# Fitting a nanobody to the helices and strand edge of a RelE/ParE toxin

A surface that mixes hydrophobic helical side chains, an exposed strand edge and acidic residues asks three things of a binder: close nonpolar packing, backbone hydrogen bonds and complementary charge. Here that surface belonged to a RelE/ParE family toxin from a Bacteroidota type II toxin-antitoxin system. All structures and binding effects described below were computed, and none was measured.

Target sequence: MKREVVITPLAFYEIENLFEFLVLKWNHKVKTKFSNKLNDIINLIADDPEMFPVSNKSRRIRKCVISKQSILFYKFNDKHIVILSLFDTRQDPNKINKIK

Starting nanobody: QVQLVESGGGLVQTGDSLRLSCAASGRTSSIGSLGWFRQAPGKERELVAAIIRLVGTTYYADFAKGRFTISRDNAKNMLYLRMSSLKPEDTAVYYCAASVEGRLRRNPDEYDYWGQGTQVTVSS

Modelled complex:
């Protein structure tokens, strides 16, 4: 009963930007460790999409804190896990309200 | 704008292993996901395995689970399919495909770029 994973265009863009930032600020090893962690979390969500808390009671959007700087927002149905955003907590907090 | 070229197909025996390669060129940074499909004579093209380029999340068709491994090397713009314990039923043309979206897509109509295909023939 494995759901298909969908990464939205916004989430894909945010992941790319974070990876570029990690390589510039640190190195490729730091980026690879984060990428592996992100993949592991996505697989955990696909296996048990209810394991992380609901972000907004009215929207069925869930969140997983990846690090102090990164929060993963997702939703799911019977067939799909939808990765909505990888939010950088250093960004404007008002952008969280626009995740649908 | 993206070109895909498969290689590594051929004639093998039941139980053999084979590794298919797919070289991507052009605007490869626009690729969100990659997949291997296959088409046997008289059958519809079907997904074998897919991978999300950036994060490496994979999906396998039921017939491929435990026998096939999809992987990619983003630095070399390569996609791979390692096939083991091959059966005559695995005989098909194998295609590399790419989508601009970061989805694990099952439907061939949702892939934007395709290679020419490489023949895999598994004899008894």
């Amino acid at each position: 009963m494995k759901r298909e994973v969908v990464i939205t265009p916004l989430a894909f863009y945010e992941i790319e930007n974070l990876f570029e930032f990690l390589v510039l600020k640190w190195n490729h090893k730091v980026k690879t460790k984060f990428s592996n962690k992100l993949n592991d979390i996505i697989n955990l969500i696909a296996d048990d999409p209810e394991m992380f808390p609901v972000s907004n009671k009215s929207r069925r959007i869930r969140k997983c804190v990846i690090s102090k700087q990164s929060i993963l927002f997702y939703k799911f149905n019977d067939k799909h896990i939808v990765i909505l955003s990888l939010f950088d907590t250093r960004q404007d907090p008002n952008k969280i309200n626009k995740i649908k | 704008q993206v070109q895909l070229v498969e290689s590594g197909g051929g004639l093998v025996q039941t139980g053999d292993s084979l590794r298919l390669s797919c070289a991507a060129s052009g605007r490869t940074s626009s690729i969100g996901s990659l997949g291997w499909f296959r088409q046997a004579p008289g059958k519809e093209r079907e997904l074998v395995a897919a991978i999300i380029r950036l994060v490496g999340t994979t999906y396998y068709a039921d017939f491929a689970k435990g026998r096939f491994t999809i992987s990619r090397d983003n630095a070399k713009n390569m996609l791979y399919l390692r096939m083991s314990s091959l059966k005559p039923e695995d005989t098909a043309v194998y295609y590399c495909a790419a989508s601009v979206e970061g989805r694990l897509r099952r439907n061939p109509d949702e892939y934007d770029y395709w290679g020419q295909g490489t023949q895999v023939t598994v004899s008894s």

Numbering runs sequentially along each chain and follows no antibody scheme. Initially, the binder's CDR2 set I52 against target V5 and I7, L54 against F12, I15, E16 and F19, and V55 against I15 and L38. Binder R53 formed a salt bridge with target E16, while T57 touched V5 and hydrogen-bonded to N39. In CDR3, G102 and L104 paired with the target backbone at I7 and V5, R103 lay against V6, and R106 formed a salt bridge with E4.

Each candidate was made from, and compared with, the best design so far, called the reference.

## R103→E

Reversing the charge at CDR3 position 103 was predicted to impair binding. The arginine had rested on target V6, whereas the glutamate candidate could not be placed reliably. Repulsion from the nearby target E4 is a plausible cause.

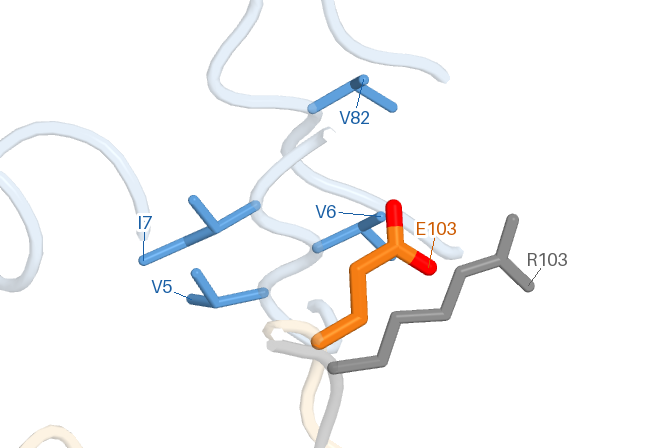
R103→E overlaid on the reference pose, with the old side chain gray, the new one orange and target V5, V6, I7 and V82 blue. In every panel, a dashed line is a polar contact in that particular model; some don't hold up in repeat predictions, and the text doesn't count them.

## G102→I

The CDR3 mutation G102→I ranked worse. Glycine had made a backbone hydrogen bond with target I7, and no dependable binding mode emerged with isoleucine. A β-branched side chain may crowd the strand pairing or disfavor the backbone shape it requires.

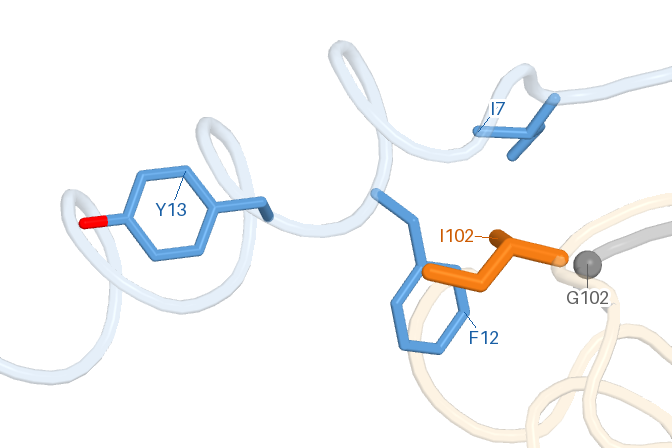
G102→I overlaid on the reference pose beside target I7, F12 and Y13.

## G32→R

Predicted binding was stronger with G32→R in CDR1, and this candidate became the reference. Glycine had only grazed target F12, but arginine lay against it, although binder T57 lost its contact with target V5. The long side chain probably covered aromatic surface that glycine left exposed.

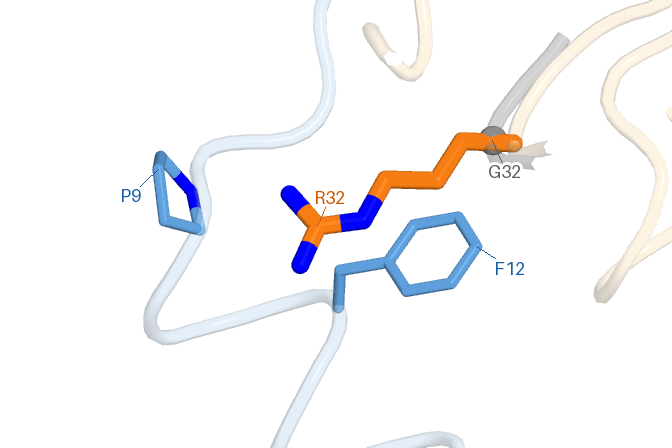
G32→R beside target P9 and F12.

## T57→I

In CDR2, T57→I left predicted binding about the same and was not retained. Threonine's hydrogen bonds to target N39 gave way to packing against V5, N39 and I42, while binder V55 gained a backbone hydrogen bond to N39. The gains and losses apparently balanced.

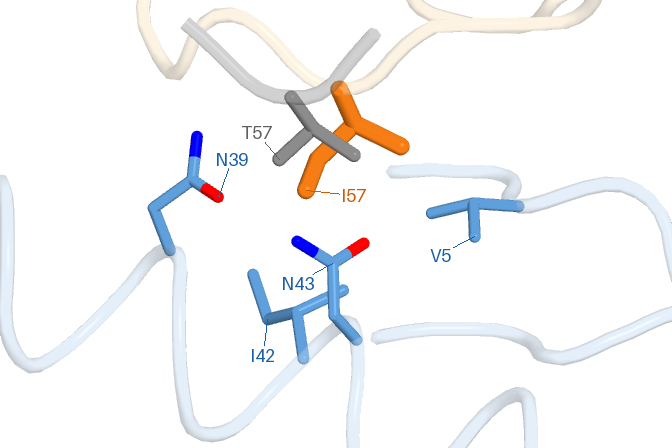
T57→I among target V5, N39, I42 and N43.

## V55→Y

The candidate carrying V55→Y ranked far worse. This CDR2 valine had contacted target I15, and with tyrosine the arrangement of the complex was uncertain. The space against the helices may be too tight for an aromatic ring.

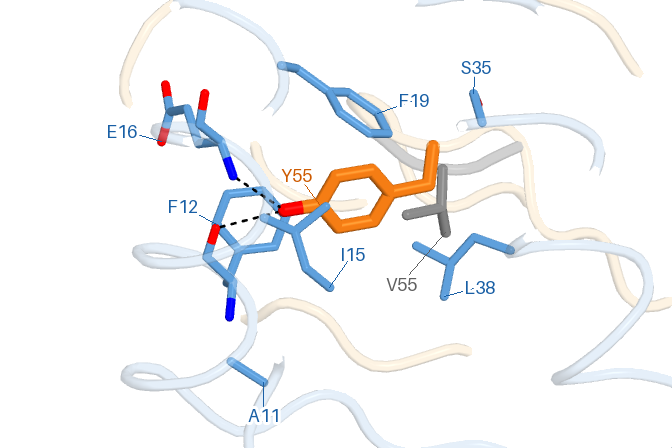
V55→Y with target residues including F12, I15, F19 and L38.

## R32→S

Shortening the new CDR1 arginine to serine was predicted to diminish binding. R32 had covered part of target F12, while the serine candidate found no convincing placement. Serine was presumably too short to provide similar coverage.

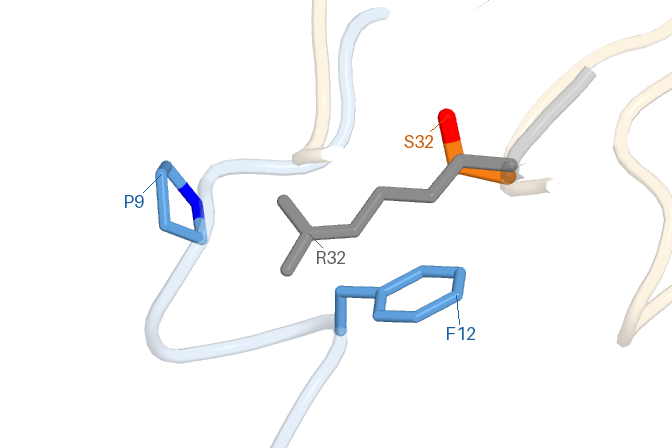
R32→S near target P9 and F12.

## I52→M

With I52→M in CDR2, predicted binding was weaker. Isoleucine had sat against target I7, but methionine's contacts could not be assigned with confidence. Both are hydrophobic, which suggests that shape or rigidity also mattered here.

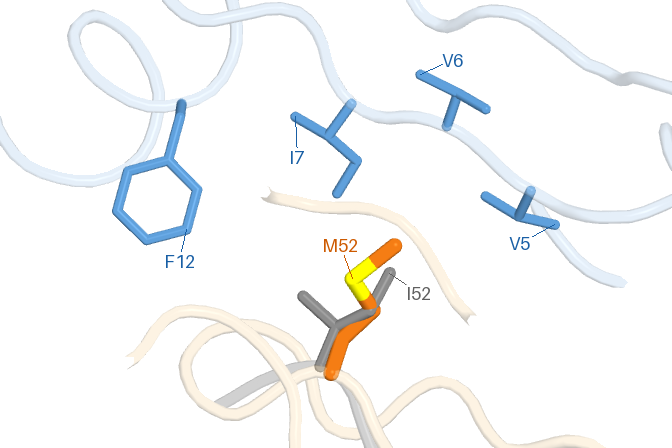
I52→M beside target V5, V6, I7 and F12.

## T57→I and Y59→D

Together, the CDR2 mutations T57→I and Y59→D were predicted to improve binding, and both were carried forward. I57 again exchanged hydrogen bonds to target N39 for packing against V5, N39 and I42. Neither residue at binder position 59 made a lasting target contact. Because T57→I alone had been neutral, the gain appeared to require Y59→D, either independently or in combination, although the contacts did not explain why.

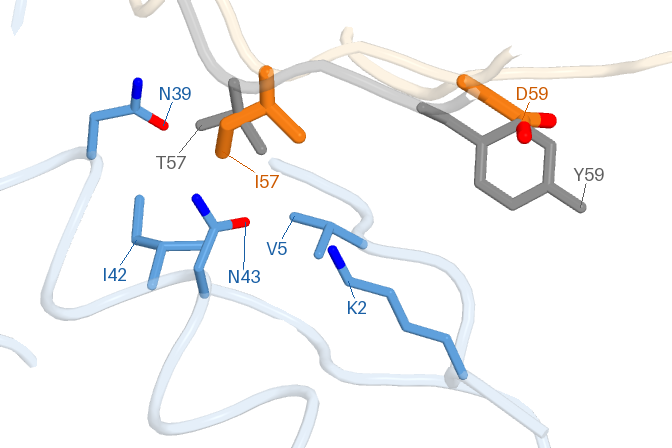
T57→I and Y59→D with target K2, V5, N39, I42 and N43.

## L54→S and R103→K

Combining L54→S in CDR2 with R103→K in CDR3 made predicted binding much weaker. In the reference, L54 lay among target F12, I15, E16 and F19, while R103 touched V6 and formed a salt bridge with E4. The candidate had no reliable bound arrangement. Serine removes much nonpolar surface and lysine preserves charge, but the two effects were not separated.

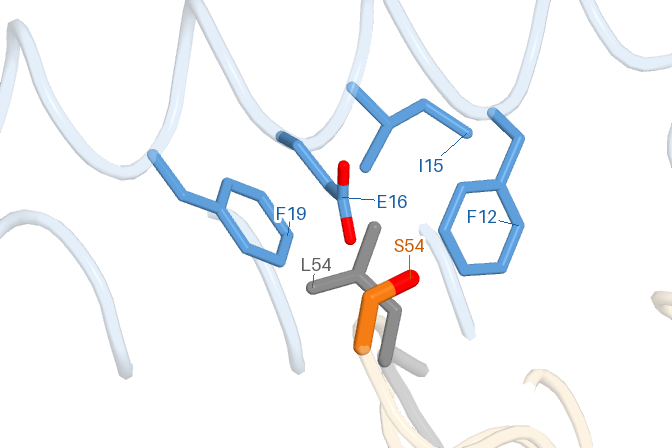
The L54→S mutation beside target F12, I15, E16 and F19.

## G56→S

The CDR2 mutation G56→S ranked better and joined the reference. Where glycine had scarcely reached target N39, serine made a backbone hydrogen bond to it. Binder I52 also shifted its contact from target I7 to F12. Serine may have settled the loop so that N39 regained a polar partner after the loss of binder T57.

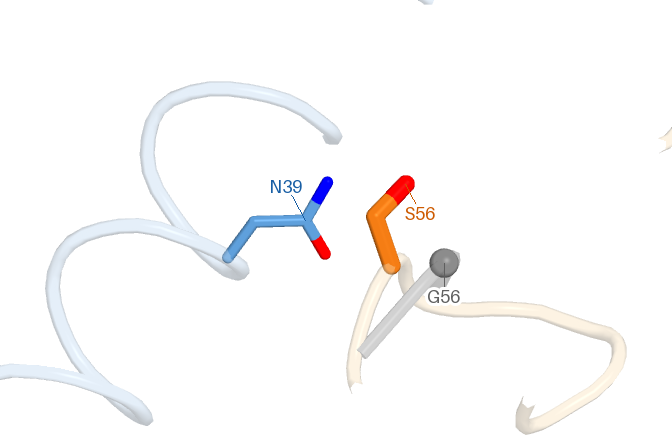
G56→S next to target N39.

## R32→Y

Tyrosine in place of binder R32 was predicted to impair binding severely. Arginine now spanned target P9 and F12, whereas tyrosine met only F12, and binder I52 moved from F12 back to I7. An aromatic partner for F12 was apparently no substitute for arginine's reach or charge.

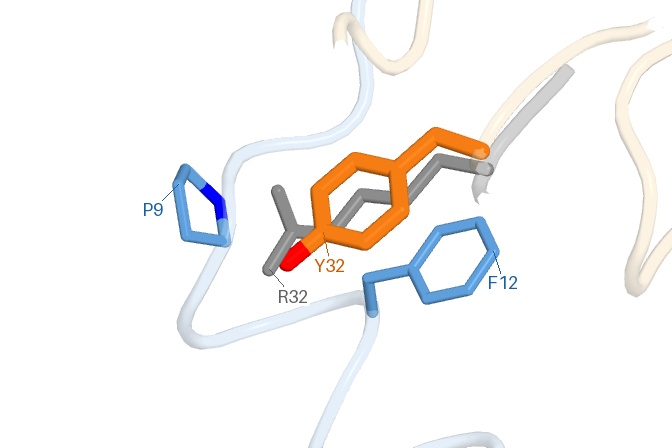
R32→Y with target P9 and F12.

## L54→R

Predicted binding was far weaker after L54→R. Leucine had nestled against target F12, I15 and E16, and the arginine candidate could not be positioned with confidence. Despite the nearby glutamate, burying a charge in this largely nonpolar patch was probably costly.

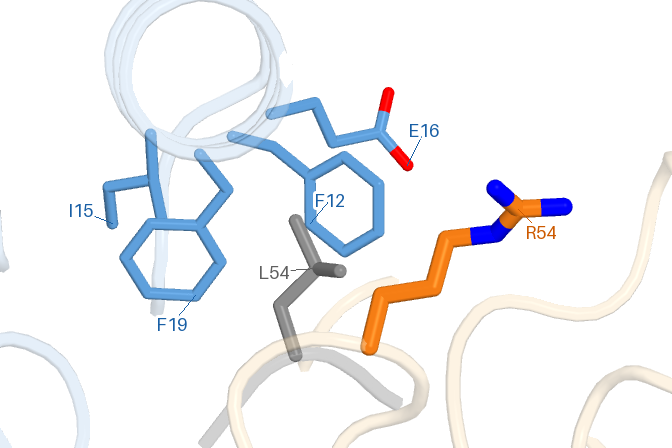
L54→R among target F12, I15, E16 and F19.

## R32→L

The R32→L candidate ranked much worse. Leucine kept the contact with target F12 but missed P9, and binder I52 lost its own contact with F12. Hydrophobicity alone therefore seemed insufficient at this CDR1 position.

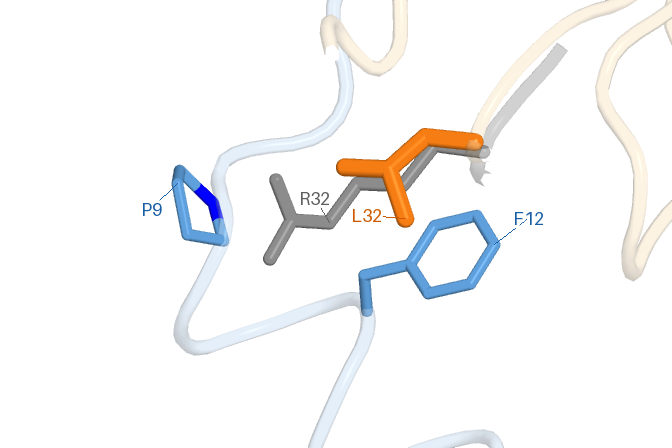
R32→L beside target P9 and F12.

## R32→S alongside S56, I57 and D59

Repeated in the updated reference, R32→S was predicted to diminish binding sharply. This time serine was modelled against target F12, but the P9 contact disappeared, as did that between binder I52 and F12. As with leucine, merely touching F12 appeared inadequate.

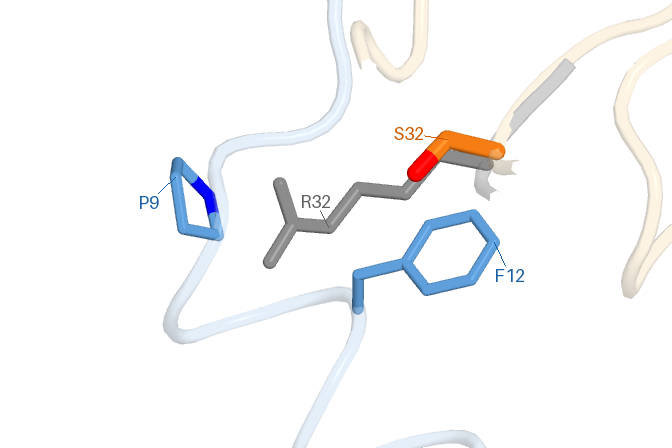
R32→S shown with target P9 and F12.

## I52→F

Enlarging binder I52 to phenylalanine was predicted to boost binding, and the mutation was kept. Isoleucine had contacted target F12, whereas the ring lay against V5 and I7 on the strand. A broad, rigid side chain may cover these aliphatic residues better than isoleucine or flexible methionine, though methionine was tested in an earlier reference.

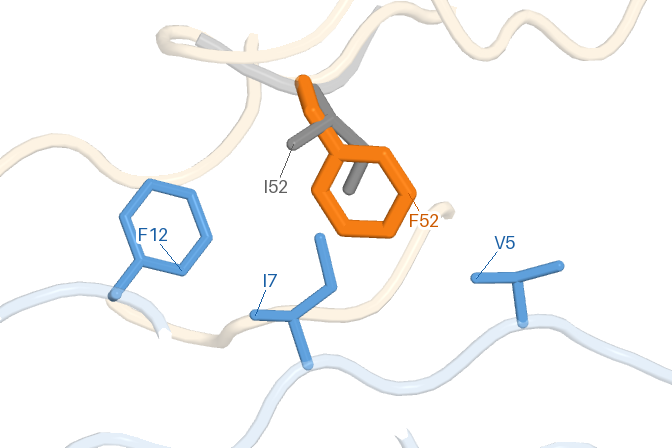
I52→F with target V5, I7 and F12.

## R32→P and R53→Y

The pairing of R32→P in CDR1 with R53→Y in CDR2 ranked far worse. Proline retained contact with target F12 but not P9. Tyrosine gave up the salt bridge to target E16 and only brushed F12. Either loss, or a loop distorted by proline, could have contributed.

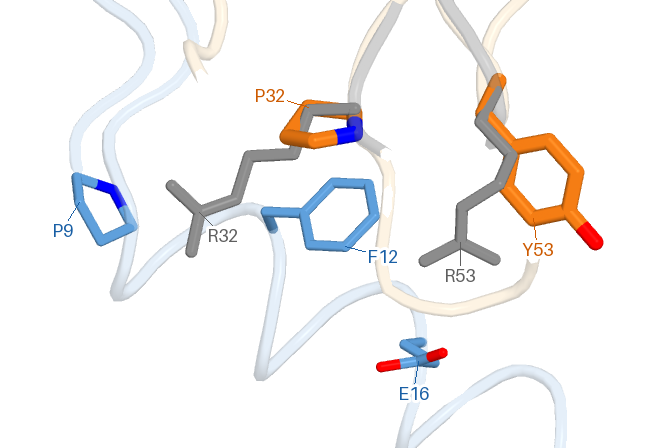
R32→P and R53→Y near target P9, F12 and E16.

## R32→D

Predicted binding became much weaker with R32→D. The reference arginine had lain across target P9 and F12, while aspartate yielded no trustworthy complex. A short, negatively charged side chain probably suited this nonpolar surface poorly.

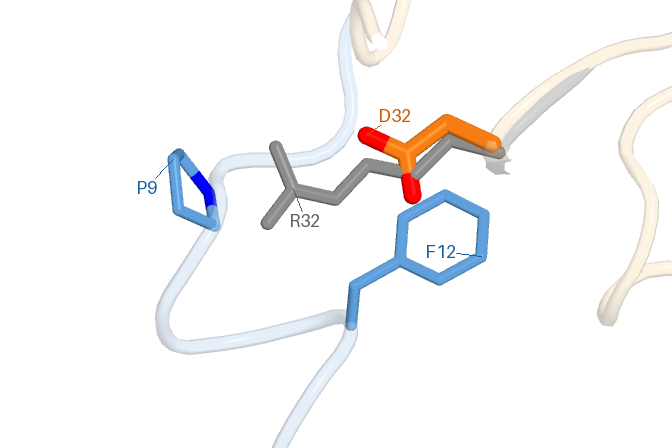
R32→D overlaid on the reference pose beside target P9 and F12.

## G32→R, I52→F, G56→S, T57→I and Y59→D together

The best design carried these five mutations, ranked far better than the starting nanobody and had a confidently predicted interface.

Final nanobody: QVQLVESGGGLVQTGDSLRLSCAASGRTSSIRSLGWFRQAPGKERELVAAIFRLVSITDYADFAKGRFTISRDNAKNMLYLRMSSLKPEDTAVYYCAASVEGRLRRNPDEYDYWGQGTQVTVSS

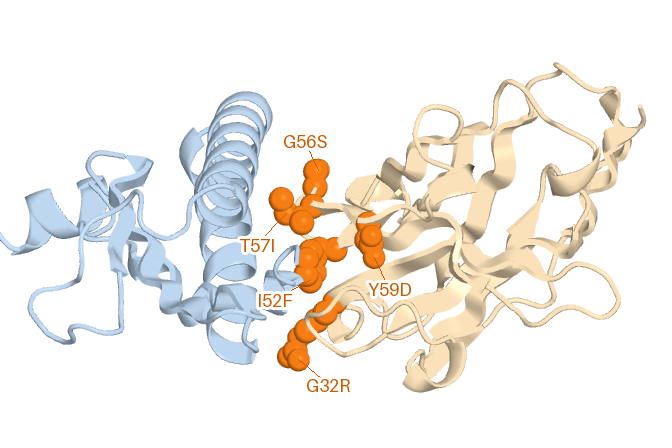
The final complex, with the target pale blue, the binder pale orange and side chains that differ from the start as orange spheres.

The predictions favored a hydrophobic CDR2 core: aromatic F52 over target V5 and I7, aliphatic L54 against F12, I15 and E16, and compact V55 against L38. Binder I57 extended this core to target V5 and I42, although a gain appeared only when D59 accompanied it. At binder position 32, arginine across target P9 and F12 was preferred to every alternative tried, perhaps because it combines length with a cation suited to an aromatic ring.

Around that core, the favored design made backbone hydrogen bonds from S56 to target N39 and from G102 to target I7. Binder arginines met the acidic residues, with R53 pairing with target E16, and R103 pairing with E4 while touching V6 and hydrogen-bonding to H80. The predictions argued against replacing binder R32, and against methionine at 52, arginine at 54, a large ring at 55, a branched side chain at 102 or a negative charge at 103.